The target is a heavy metal transporter from Anaerolineae, or possibly one domain of it.

Target sequence: MDKKSFQVPNIGCDGCVKTIKNELSALPGVKRVDGEVESKVVTVEWDDPANWDKIVETLREIDYAPAGA

Starting nanobody, numbered sequentially along the chain: EVQLVESGGRLVRTGGSLRLSCAASGSTSNFYWEGWFRQAPGKEREVVALIYRRDGDTWHADFVKGRFTISRDNAKNTVYLQMNSLKPEDTAVYYCAAYDLGYNEAYWGQGTQVTVSS

The two are predicted to dock like this:
Amino acid sequence: MDKKSFQVPNIGCDGCVKTIKNELSALPGVKRVDGEVESKVVTVEWDDPANWDKIVETLREIDYAPAGA
Amino acid sequence: EVQLVESGGRLVRTGGSLRLSCAASGSTSNFYWEGWFRQAPGKEREVVALIYRRDGDTWHADFVKGRFTISRDNAKNTVYLQMNSLKPEDTAVYYCAAYDLGYNEAYWGQGTQVTVSS
Repeated sequence: MDKKSFQVPNIGCDGCVKTIKNELSALPGVKRVDGEVESKVVTVEWDDPANWDKIVETLREIDYAPAGA
Repeated sequence: EVQLVESGGRLVRTGGSLRLSCAASGSTSNFYWEGWFRQAPGKEREVVALIYRRDGDTWHADFVKGRFTISRDNAKNTVYLQMNSLKPEDTAVYYCAAYDLGYNEAYWGQGTQVTVSS
């Protein structure tokens, strides 16, 4: 079980967080996705087959890339 | 409309081999991952193998590593699972699945039964 918290600069509202949750939850192995609109922080917990590279790739595809990624 | 159809499941003996096929119809250009899952009676469905469309990267669960290989034939729009050295523990209904990023939808086949006898 791996876990990471990171900022997503493009978060602006609850709808942005909902989109991120839905798309990341569709990756096999992702166990939990939380997001906070105020701080723009997303937290993801995952196991195999998910990994950080696939999580970042998914976020980039939906225009919610993590800061510094 | 995307449809996934599995085929190839049957009864085989321990140590035998099978190849499962998953033919996709409809628009598949936005698929992000395709894969095989299985569900044995009384157990939760589990991921067996994945293939990612963007780079062709593959992943196999530890319980099948070295025995099963996922692959894709782009011309036939078909995903395969080559299963070797089959064990009774591999007995399950095998489902293919694909995730479409554009529509935020997962598509599932109806399943194909694999039974491995001792």

Nothing here has been assayed: all structures and effects on binding are a model's predictions.

## Variant 1: positions 33 and 101

With W33E + L101K, predicted binding is far weaker than for the starting nanobody, which remains the template, the best design so far. The binder's W33, in CDR1, lies against target P28 and hydrogen-bonds to the backbone of A26, while L101, in CDR3, touches target E61. The variant cannot be placed reliably. Losing the ring against proline is a plausible cost, but either change could be responsible.

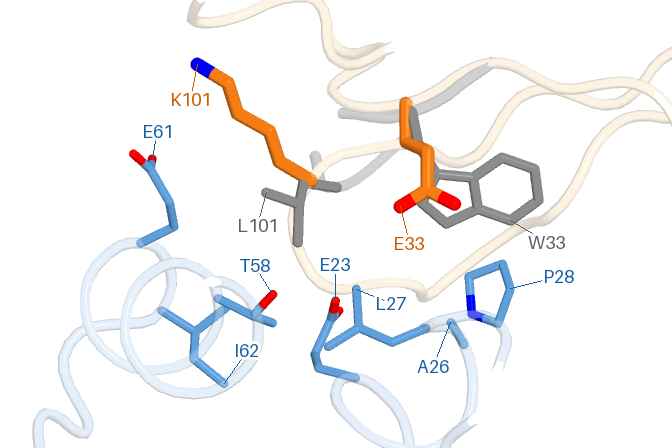
W33E + L101K laid onto the template's pose, with old side chains gray, new ones orange and target residues, including A26, P28 and E61, blue. The close-ups each come from a single predicted structure, whose polar contacts are dashed; the discussion ignores those that don't recur across predictions.

## Variant 2: position 101

L101I makes predicted binding stronger and enters the template. Leucine meets only E61 of the target, whereas isoleucine also rests on T58 and I62 in the same helical stretch. The two side chains are equal in size and similarly hydrophobic, so the gain probably comes from shape, with branching nearer the backbone suiting this surface.

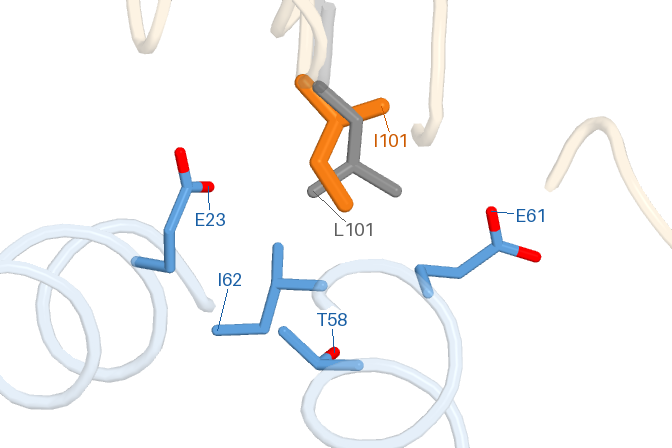
L101I beside target E23, T58, E61 and I62.

## Variant 3: position 104

N104R leaves predicted binding about the same and is not kept. This CDR3 position already touches target E23, and arginine adds a salt bridge to it. Elsewhere, the binder's Y32 loses a hydrogen bond to target T58. The effects may cancel, or the ion pair may barely repay the cost of shedding water.

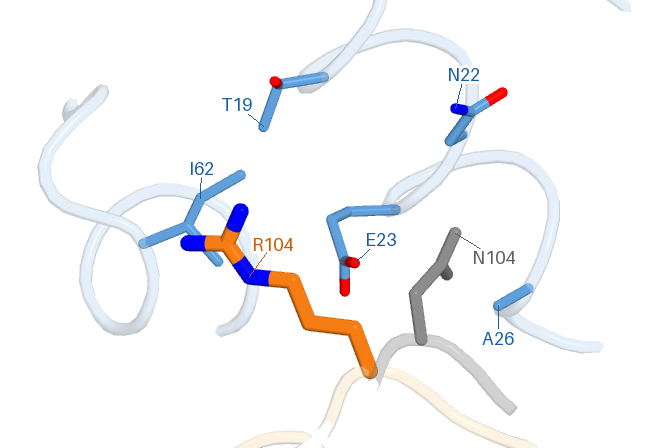
N104R with target T19, N22, E23 and A26.

## Variant 4: positions 50 and 99

L50V + Y99F gives much weaker predicted binding and is set aside. In the template, L50 of CDR2 covers the target's loop prolines P28 and P49, and Y99 of CDR3 leans on target A26 while hydrogen-bonding to E23. Valine has less reach and phenylalanine lacks the hydroxyl. Either could matter, and no dependable complex emerges to distinguish them.

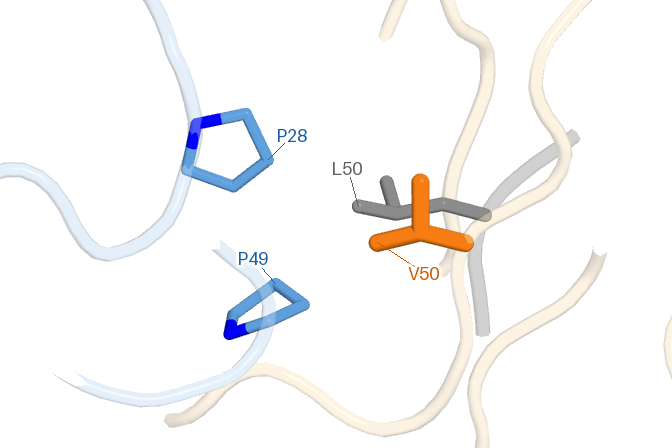
L50V beside target P28 and P49.

## Variant 5: position 101

After I101K, predicted binding is weaker, so isoleucine stays. Lysine leaves the target's T58, E61 and I62 for a salt bridge with E23. The binder also loses the hydrogen bonds from Y99 to target E23 and from Y32 to target E57. New contacts, including a salt bridge from its R54 to target E57, apparently do not compensate.

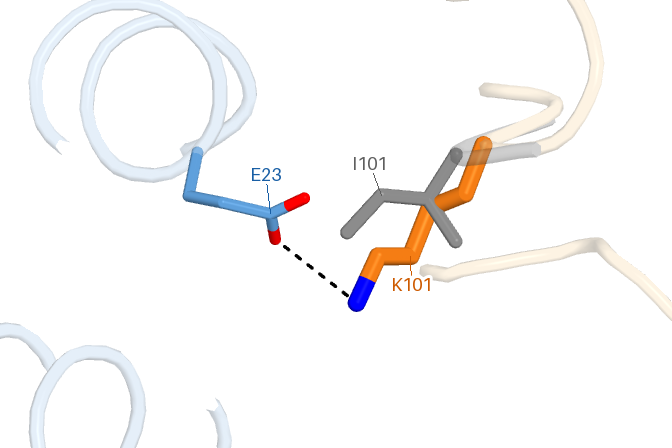
I101K near target E23, with the template laid onto the variant's pose.

## Variant 6: positions 59 and 101

For W59V + I101M, predicted binding is far weaker, and the template stands. The binder's W59, in CDR2, spreads over target D48 and P49, an area valine could hardly cover. Methionine is hydrophobic but lacks isoleucine's branch. The variant's position on the target is uncertain, and the loss cannot be assigned to one change.

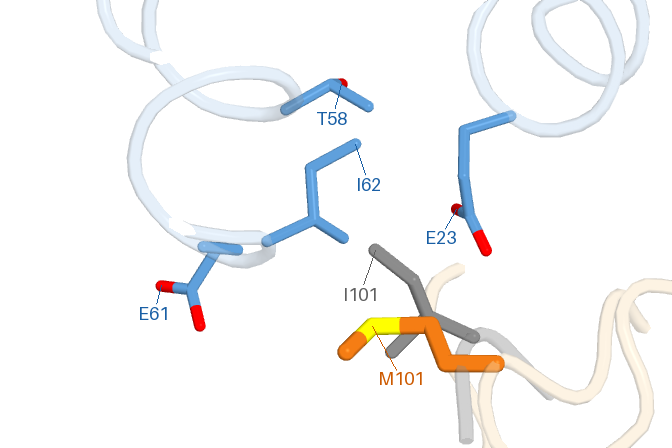
I101M among target E23, T58, E61 and I62.

## Variant 7: position 101

I101V alone makes predicted binding much weaker and is dropped. Valine keeps the branch but is a carbon shorter, which suggests that the binder needs isoleucine's full reach toward target T58, E61 and I62. With no trustworthy structure for the variant, the size of the loss goes unexplained.

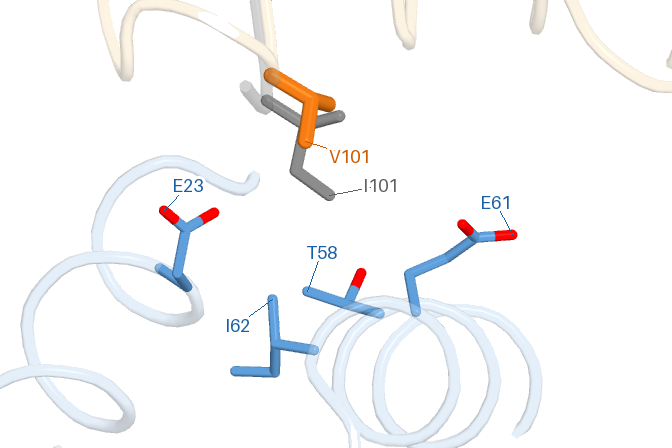
I101V with target E23, T58, E61 and I62.

## Variant 8: positions 32 and 101

Y32N + I101E leads to far weaker predicted binding, and neither change is retained. The binder's Y32, in CDR1, contacts target L27 and E57 and hydrogen-bonds to E57 and T58. No clear binding mode is found for the variant. Asparagine probably cannot replace the ring's surface, and glutamate at 101 would bring negative charge near target E23 and E61.

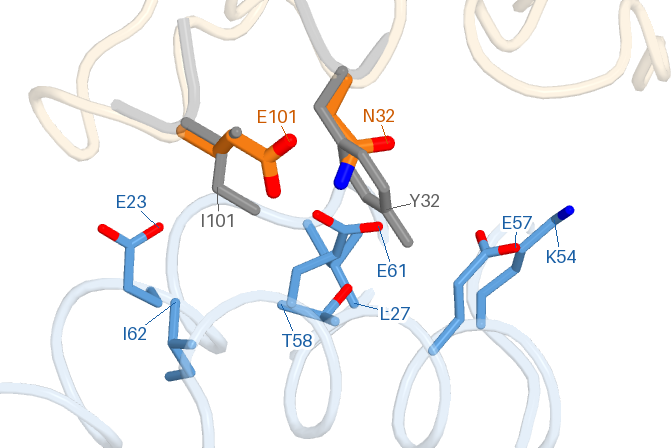
Y32N + I101E laid onto the template's pose, with target residues including L27, E57, T58 and E61.

## Variant 9: positions 32 and 55

With Y32N + D55T, predicted binding is much weaker, leaving the template as it is. Besides losing the ring at 32, the binder gives up the charge by which D55, in CDR2, pairs with target K54. Any relief of repulsion between D55 and target E57 seems insufficient, although the new contacts cannot be read with confidence.

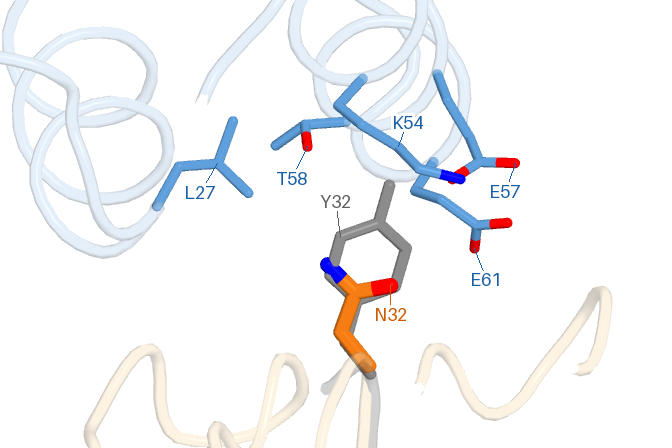
Y32N laid onto the template's pose near target L27, K54, E57 and T58.

## Variant 10: positions 55 and 57

D55Y + D57T yields far weaker predicted binding and is discarded. Both of these CDR2 aspartates form salt bridges with target K54, and the variant has no well-defined docking position. Removing both charges may leave the lysine poorly matched, though tyrosine's bulk could also interfere.

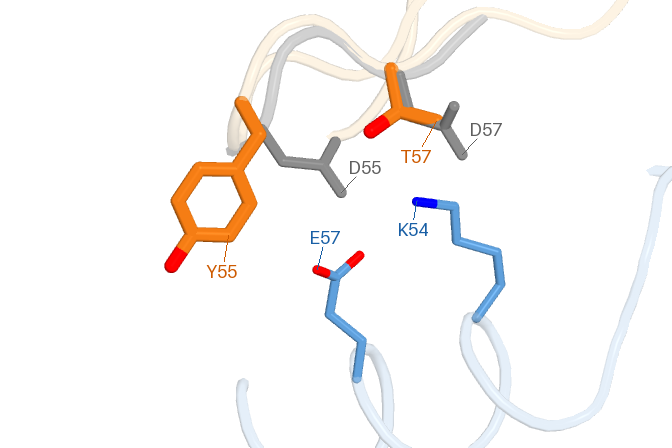
D55Y + D57T laid onto the template's pose beside target K54 and E57.

## Variant 11: position 101

For I101Y, predicted binding is much weaker, and the template keeps isoleucine. The modelled complex is too uncertain to interpret. A large, flat ring presumably fits poorly where a compact aliphatic chain nestles against target T58, E61 and I62.

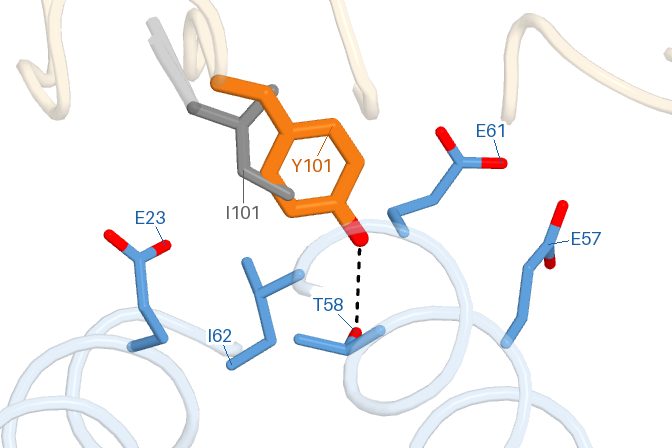
I101Y with target E57, T58, E61 and I62.

## Variant 12: positions 32 and 57

Y32F + D57S brings stronger predicted binding, and both changes join the template. Phenylalanine gives up the hydrogen bonds to target E57 and T58, but keeps the packing against L27 and E57 and extends it to T58 and E61. Serine replaces a salt bridge to target K54 with a hydrogen bond, while the binder's D55 still supplies a charge. Neither change is isolated, but the hydroxyl at 32 and the charge at 57 appear dispensable together.

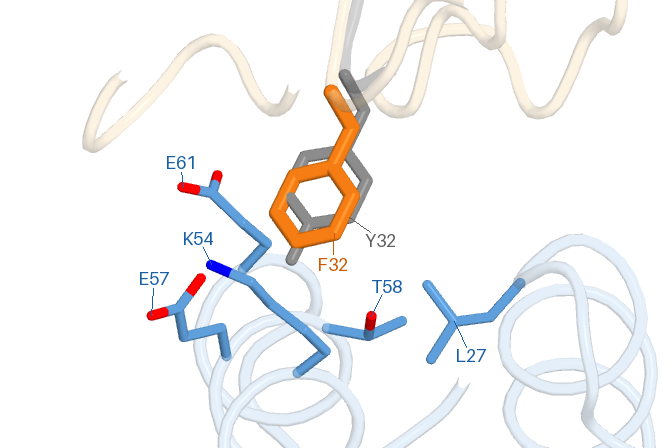
Y32F among target L27, E57, T58 and E61.

## Variant 13: positions 52 and 99

Y52F + Y99L makes predicted binding far weaker and goes no further. The binder's Y52, in CDR2, lies along target K54, and its Y99 engages target E23 and A26. The variant, which finds no reliable placement, lacks both hydroxyls and the ring at 99. As in variant 4, losing the bond to E23 may contribute, but a second change clouds the inference.

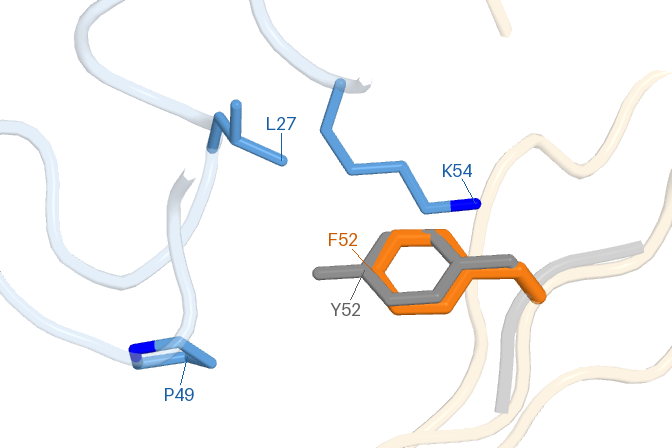
Y52F near target L27, P49 and K54.

## Variant 14: positions 30 and 104

With N30T + N104R, predicted binding is stronger, and this variant becomes the template. Position 30, in CDR1, has no lasting contact with the target before or after. Arginine at 104 still touches target E23, but loses asparagine's hydrogen bond and forms no salt bridge here. The binder's R54 gains packing against target E57, while F32 parts from target E61. These shifts do not readily explain the gain. N104R alone is neutral on an earlier template, so the credit stays with the pair.

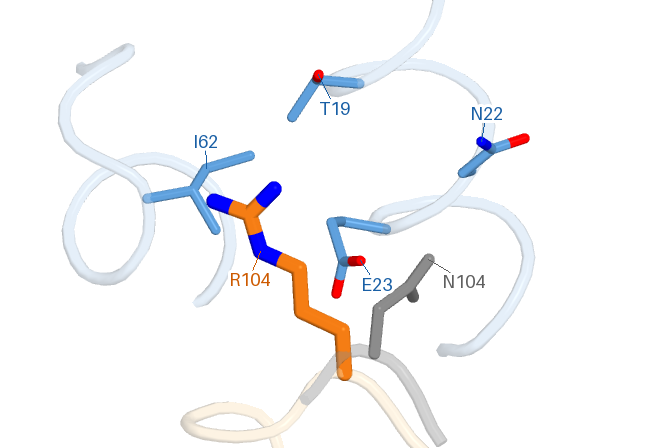
N104R beside target T19, N22, E23 and I62.

## Variant 15: position 101

I101R results in much weaker predicted binding and is not adopted. Arginine forms a salt bridge with target E23 and both touches and hydrogen-bonds to T58, but gives up E61 and I62. The binder's F32 also loses contact with target T58. As with lysine, new polar contacts seem a poor exchange for isoleucine's fit.

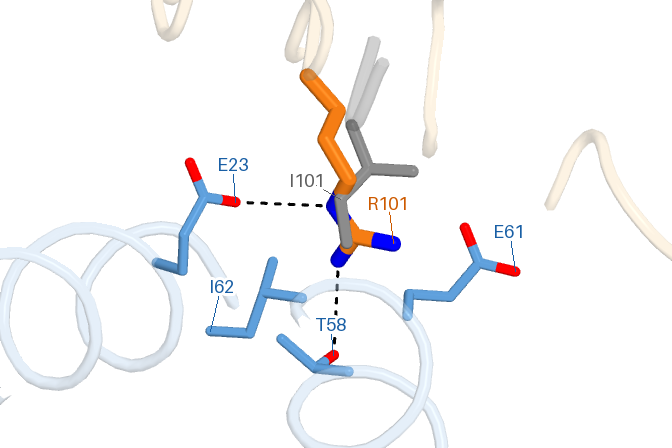
I101R with target E23, T58, E61 and I62.

## Variant 16: positions 57 and 99

After S57N + Y99R, predicted binding is far weaker, so the template is unchanged. The binder's S57 hydrogen-bonds to target K54, and Y99 to target E23. Arginine could in principle pair with that glutamate, but no credible complex is obtained. The cost may lie in removing the ring from target A26, in the larger residue at 57, or in both.

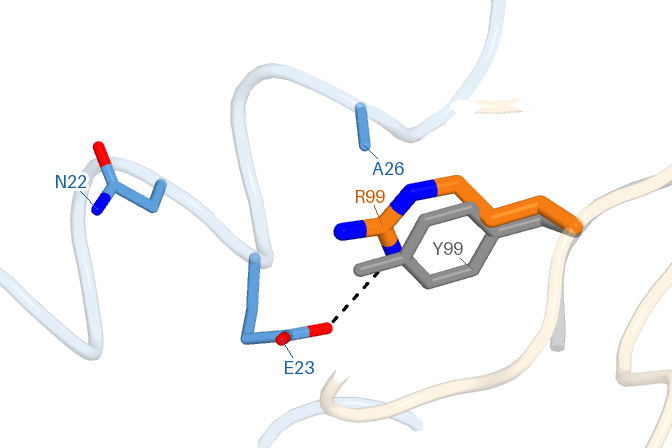
Y99R near target N22, E23 and A26.

## What the target asks of a binder

The best design is variant 14, carrying N30T + Y32F + D57S + L101I + N104R. Its predicted binding is far stronger than that of the starting nanobody, and its interface is modelled with moderate confidence.

Final sequence: EVQLVESGGRLVRTGGSLRLSCAASGSTSTFFWEGWFRQAPGKEREVVALIYRRDGSTWHADFVKGRFTISRDNAKNTVYLQMNSLKPEDTAVYYCAAYDIGYREAYWGQGTQVTVSS

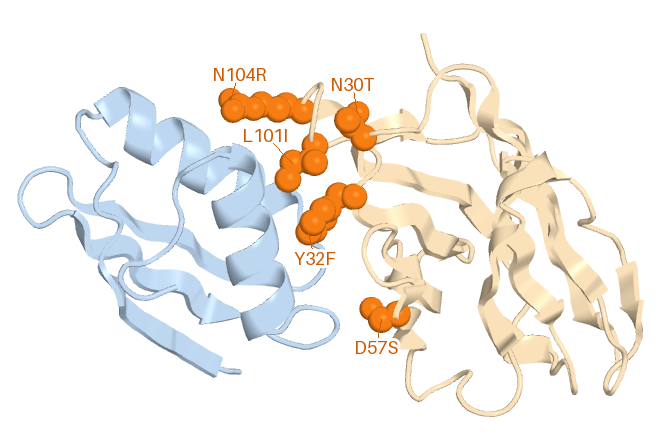
The final complex, with the target pale blue, the binder pale orange and side chains that differ from the start as orange spheres.

The predictions favor closely fitted nonpolar side chains against the target's helices, despite the glutamates there. The clearest case is binder position 101, where isoleucine outperforms leucine, valine, tyrosine, lysine and arginine in single changes. Paired changes suggest an aromatic ring at 32, against target L27, E57 and T58, and tyrosine at 99, against target E23 and A26.

Over the target's loops, the favored design retains W33, V47, L50 and W59 as a hydrophobic cover for P28 and P49. Its salt bridges come from CDR2: R54 pairs with target E57 and E61, and D55 with target K54, which the binder's Y52 and S57 also contact. Serine suffices at 57, and arginine is accommodated at 104.

The predictions argue against trading the packing at 101 for a salt bridge. More tentatively, because these changes come in pairs, they disfavor removing the rings at 32, 33, 59 or 99, shortening L50, or stripping both negative charges from beside the target's K54.